The binder covered a surface of urease subunit gamma from Yersinia frederiksenii made up of one helix, nearby strands and their adjoining loops. All the structures and binding outcomes described here were computed, not measured.

Target sequence: MQLTPREVEKLMIYTLSDVAFKRKARGLKLNYPEAVSIITVTAMEGARDGKSVEDVMKEASKVLTKDDVMDGVADLIPNVQVEAIFTDGSRLVTVHDPIK

Starting sequence of the 93-residue minibinder: GKTVTLNLSDGEKKTVDIAGYTVTSYKDDDDVILVFMKNGSEKYAALIDVEDAKDPDVKITFEYRDSSGTKKTLRLIFYYNGEEVYDVEIIIN

Computed backbone of the complex, before any changes:
Amino acid sequence: MQLTPREVEKLMIYTLSDVAFKRKARGLKLNYPEAVSIITVTAMEGARDGKSVEDVMKEASKVLTKDDVMDGVADLIPNVQVEAIFTDGSRLVTVHDPIK
Amino acid sequence: GKTVTLNLSDGEKKTVDIAGYTVTSYKDDDDVILVFMKNGSEKYAALIDVEDAKDPDVKITFEYRDSSGTKKTLRLIFYYNGEEVYDVEIIIN
């Protein structure tokens, strides 16, 4: 079995988000890749759950605050773009300034 | 390039037609959500937090540009009280 580069990236993002969620639950401040993975997976899973694109974007924009991440991480993420698969097809979802 | 301008109050949804898309724009507090529809399907969506626009109203100017026919971009300029507060470019192909 051979995965495409996109499929490998998606698998890595899901794996990292599992670790990141556990760290967040323990009260640890998240680093850059951990923060991006949580935002990305929140969007992808919301679409998979059948939520509207509006609900998915709102949830992804609220899943992390500045208090959840290490100093400076929020400034490193001016936006997150996710190709999310909704029930009627995929679309590119962009969340600008996702960590407040 | 074509330019279309709309004004959004908090909780309003307004629709503009530009670049072959029907774009529904919705303002919820500091968030502006845009959904791009073509041929009855949602193709793109964006959420932009306009933090400096604390009034209930925001003005959005849509500026369409088709550079060389291989890259299509939509520039969004956000104004608060006549002042530009945000400028975002979206590649829409």

## Mutant 1: positions 33, 42, 48 and 59

Binder isoleucine 33 was changed to valine, glutamate 42 to serine, isoleucine 48 to phenylalanine and lysine 59 to glutamate. Their original contacts were unknown, since the starting design had no reliable placement on the target. The predicted call was that binding was flat. Placement stayed uncertain, and the changes were dropped.

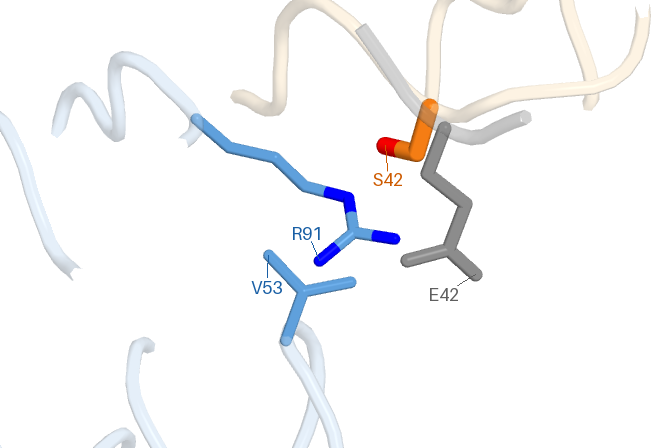
Glutamate 42 (old, gray) to serine (new, orange), with target Val53 and Arg91 in blue. The close-ups each come from a single predicted structure, whose polar contacts are dashed; only those that persist from model to model count as bonds in the text.

## Mutant 2: position 37

Binder methionine 37, a strand residue with unknown contacts, became glutamate. With this change, the modelled binder appeared to bind just as tightly. The added charge did not settle its placement, and the starting design was retained.

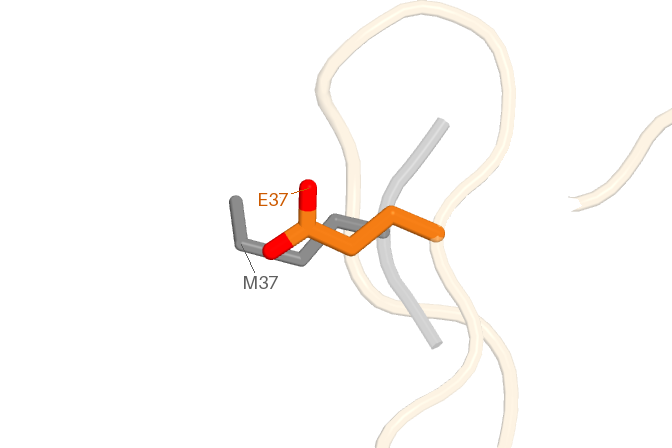
Methionine 37 to glutamate, with no target residue near enough to draw.

## Mutant 3: position 45

Alanine 45, in the binder's fifth strand and also without known contacts, became glycine. What this produced was slightly tighter predicted binding, making it the best design so far. Gly45 formed backbone hydrogen bonds with target Leu92 and Thr94, pairing strand with strand. Removing the methyl group may have eased that approach.

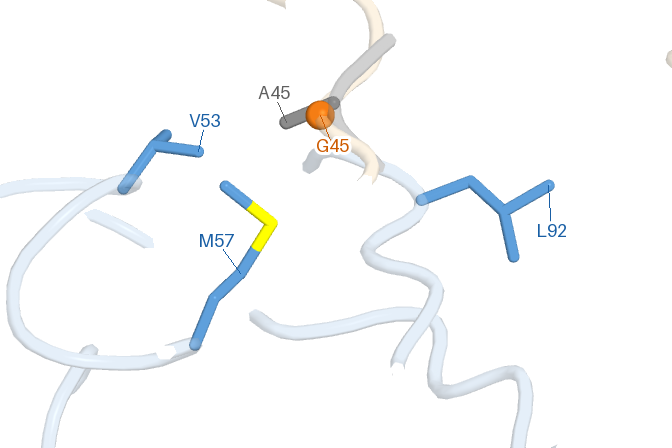
Alanine 45 to glycine, with target Val53, Met57 and Leu92.

## Mutant 4: position 47

Binder leucine 47 became methionine. The leucine had rested against target Met57 and Lys58 while its backbone paired with target Thr94 and His96. Predicted binding went down, so leucine stayed. The mutant could not be placed reliably; perhaps branched leucine fitted the helix better than flexible methionine.

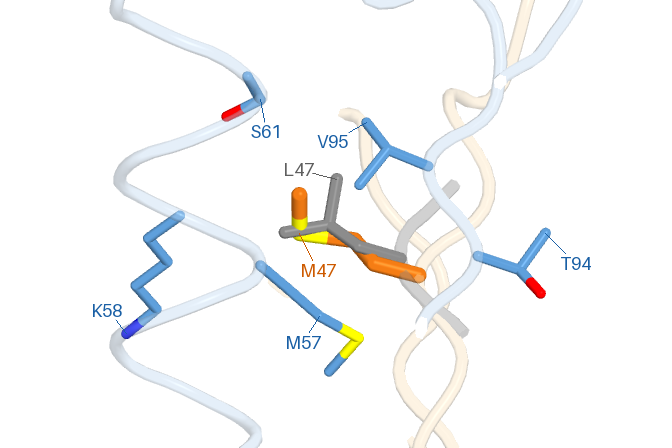
Leucine 47 to methionine, with target Met57, Lys58, Ser61, Thr94 and Val95.

## Mutant 5: position 48

Binder isoleucine 48, which lay against target His96, became tyrosine. With this change, the binder was predicted to hold slightly more tightly, and it became the best design so far. Tyr48 kept the packing and added a hydrogen bond to His96, a plausible source of the small gain.

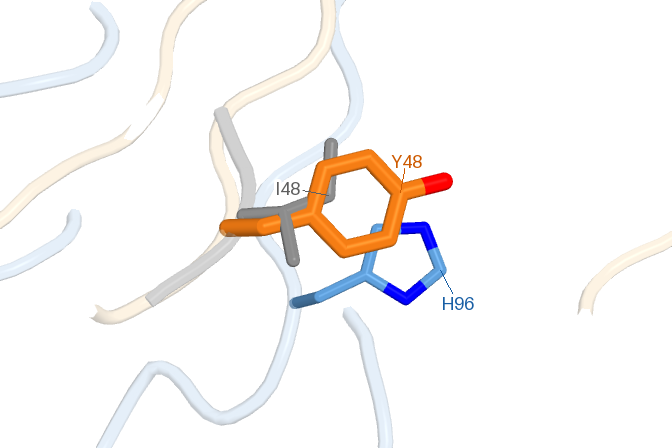
Isoleucine 48 to tyrosine, with target His96.

## Mutant 6: position 45

Binder glycine 45, paired through its backbone with target Leu92 and Thr94, went back to alanine. The result was essentially unaltered predicted binding, and glycine stayed. Ala45 preserved the pairing and touched target Val53 and Met57, while binder Glu42 left the like-charged target Glu54. Evidently the site had room for a methyl group.

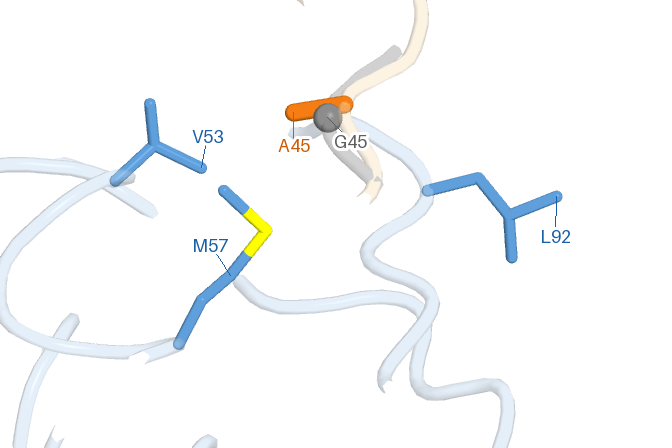
Glycine 45 to alanine, with target Val53, Met57 and Leu92.

## Mutant 7: positions 37, 45, 48 and 53

Binder methionine 37 was changed to glutamate, glycine 45 to alanine, tyrosine 48 to isoleucine and alanine 53 to aspartate. Gly45 and Tyr48 had held the target strand; the other two had no stable contacts. The computed call was that binding was down, and nothing was kept. Placement became uncertain. Aspartate may have unsettled the binder's helix at position 53, but it was not tested alone.

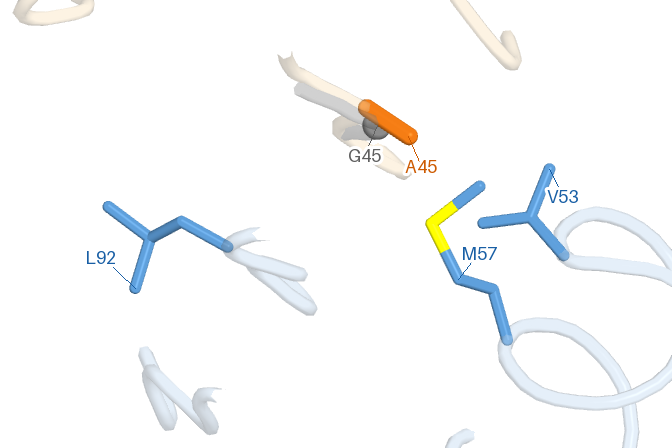
Glycine 45 to alanine, with target Val53, Met57 and Leu92.

## Mutant 8: positions 28, 45, 47 and 48

Binder aspartate 28 was changed to tryptophan, glycine 45 to glutamine, leucine 47 to asparagine and tyrosine 48 to leucine. Asp28 had formed a salt bridge with target Lys58, and the others had lined the target strand. With these changes, the binder was predicted to bind far less tightly, and all were discarded. No dependable arrangement emerged. Lost charge pairing, crowding at 45 and a polar group at 47 could each have contributed.

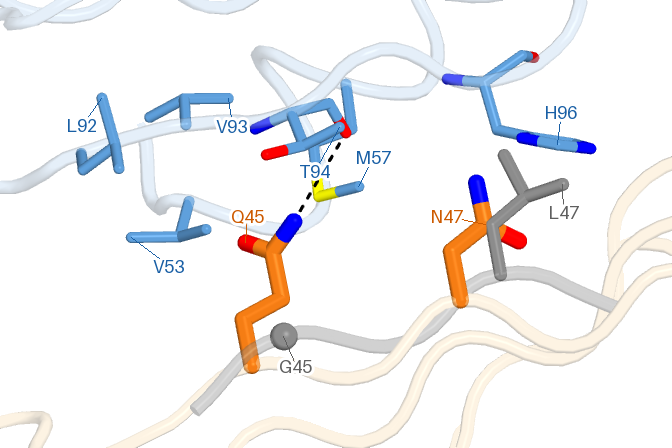
Leucine 47 to asparagine and glycine 45 to glutamine, with the old binder overlaid on the new pose beside target Val53, Met57, Leu92, Val93, Thr94 and His96.

## Mutant 9: position 26

Tyrosine 26, on the binder's third strand and only grazing target Glu54, became asparagine. What followed was about the same predicted binding, so tyrosine stayed. Asn26 made no lasting contact. Binder Asp31 gained a salt bridge to target Lys62, and binder Tyr86 and Val88 met target Asp97 and His96, respectively. Binder Asp28 lost its packing against target Lys58, possibly offsetting those gains.

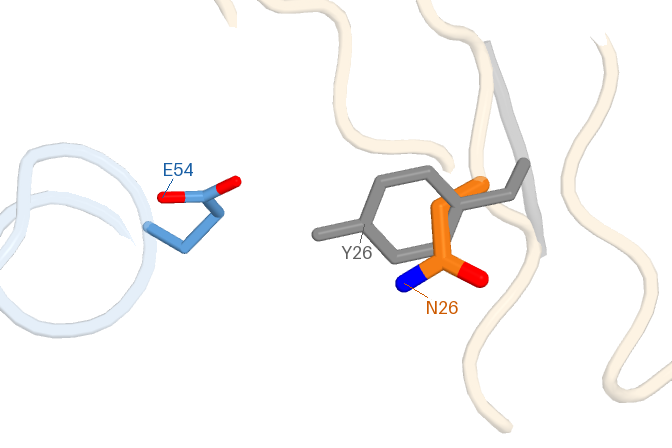
Tyrosine 26 to asparagine, with target Glu54.

## Mutant 10: position 35

Valine 35, on the binder's fourth strand against target Glu54, became arginine. Predicted binding came out flat, and valine stayed. Arg35 touched target Val53 and formed a salt bridge with Glu54, which also gained a hydrogen bond from binder Tyr26. Binder Ile33, however, lost contact with target Lys58. Exposed salt bridges compete with water, which may have limited the benefit.

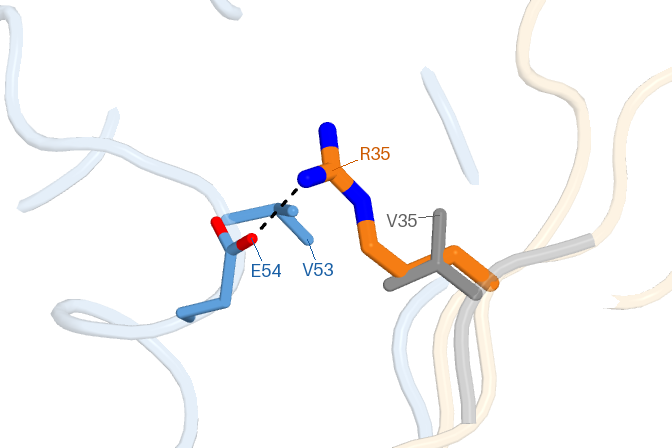
Valine 35 to arginine, with target Val53 and Glu54.

## Mutant 11: position 49

Binder aspartate 49, which leaned on target Lys100, became tryptophan. With this change, the modelled binder held about as tightly, so aspartate stayed. Trp49 met the same lysine, suggesting a tolerant position. New contacts from binder Tyr26 and Asp31 to target Glu54 and Lys62 brought no evident advantage.

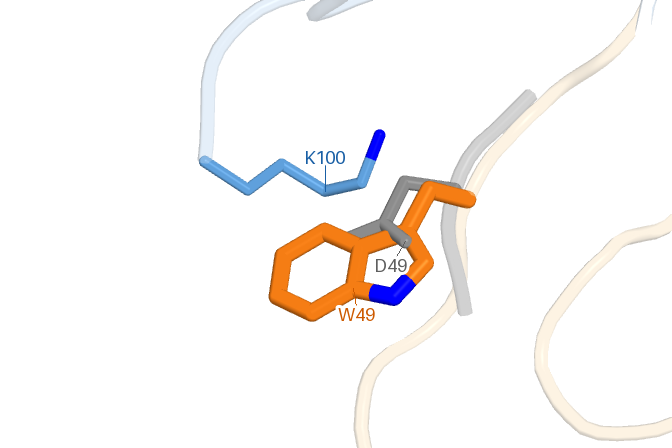
Aspartate 49 to tryptophan, with target Lys100.

## Mutant 12: position 30

Binder aspartate 30, a loop residue without a persistent target contact, became tyrosine. What this produced was weaker predicted binding, and it was dropped. The binder's placement became doubtful. Contacts did not explain the loss, though aspartate may have supported the loop's turn.

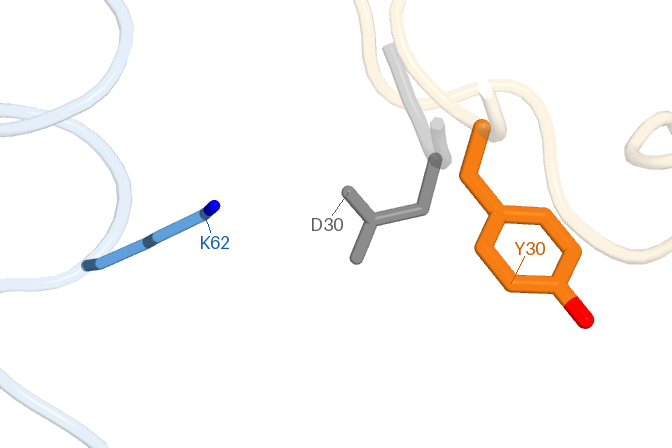
Aspartate 30 to tyrosine, with target Lys62.

## Mutant 13: positions 28, 31, 33 and 86

Binder aspartate 28 was changed to glutamate, aspartate 31 to asparagine, isoleucine 33 to asparagine and tyrosine 86 to lysine. Asp28 had paired with target Lys58, Asp31 had brushed target Ser61 and nearby lysines, Ile33 had rested on target Glu54 and Lys58, and Tyr86 had hydrogen-bonded to target Asp97. Predicted binding fell sharply, and none was kept. No trustworthy placement remained. Losing nonpolar packing and negative charge beside the target's lysines may have hurt, but no single change could be blamed.

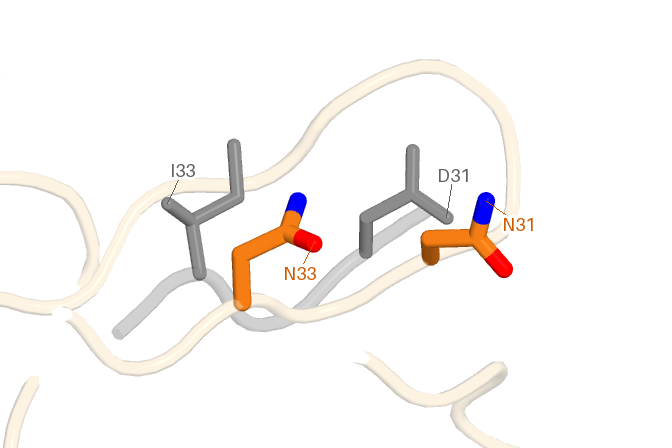
Isoleucine 33 and aspartate 31 to asparagine, with the old binder overlaid on the new pose and no target residue near enough to draw.

## Mutant 14: positions 32, 37, 45 and 48

Binder valine 32 was changed to alanine, methionine 37 to glutamate, glycine 45 to alanine and tyrosine 48 to isoleucine. The first two, on the fourth strand, had no stable contacts; Gly45 had bonded to target Leu92 and Thr94, and Tyr48 to target His96. With these changes, the binder was predicted to bind far more tightly, and all were kept.

The binder shifted. Ala45 kept the backbone pairing and touched target Met57, while Ile48 lay against His96. Binder Asp29 and Lys43 gained salt bridges to target Lys58 and Asp88, respectively, and binder Glu42 left target Glu54 and Arg91.

Positions 45 and 48 had simply reverted, so only Ala32 separated this sequence from mutant 2. That pointed to Ala32 as decisive, at least alongside Glu37. Neither held a target contact, so the effect was probably indirect, perhaps through how the binder's sheet sat.

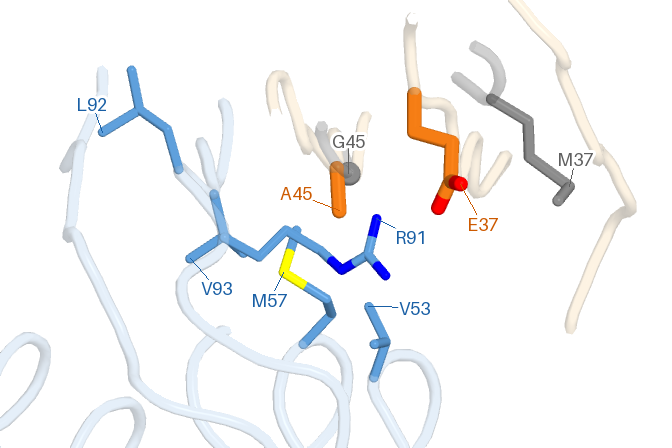
Glycine 45 to alanine and methionine 37 to glutamate, with target Val53, Met57, Arg91, Leu92 and Val93.

## What the predictions favored

The best design overall was mutant 14: GKTVTLNLSDGEKKTVDIAGYTVTSYKDDDDAILVFEKNGSEKYAALIDVEDAKDPDVKITFEYRDSSGTKKTLRLIFYYNGEEVYDVEIIIN

It differed from the start only by valine 32 to alanine and methionine 37 to glutamate, yet its predicted binding was far better. Confidence in its interface was moderate.

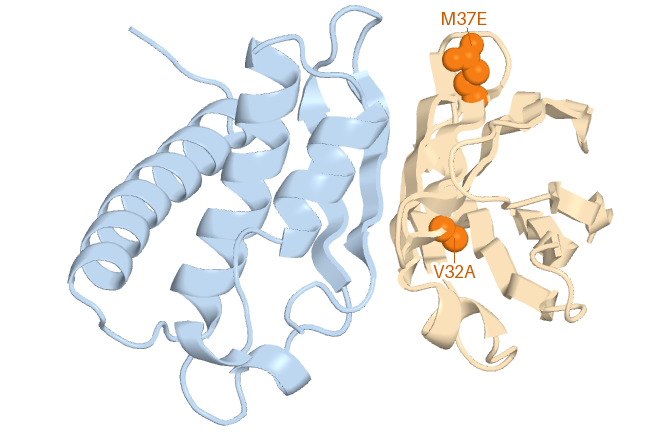
The final complex, with the target pale blue, the binder pale orange, and binder Ala32 and Glu37 as orange spheres.

The predictions favored a binder strand whose backbone at 43, 45 and 47 paired with target Leu92, Thr94 and His96. Position 45 suited alanine or glycine, 47 suited leucine against target Met57 and Lys58, and 48 accepted isoleucine or tyrosine against His96. Binder Tyr44, Val58, Ile60 and Phe62 added largely nonpolar cover over the target strand, while binder Tyr26 and Ile33 met the helix. Around them, binder Asp29, Lys43 and Asp52 complemented the charges of target Lys58, Asp88 and Lys100. Away from these contacts, small Ala32 was favored in the company of Glu37.

The predictions argued against methionine at 47, tyrosine at 30, and the combinations that put asparagine at 33 or 47. Arginine at 35 and tryptophan at 49 offered no clear predicted gain.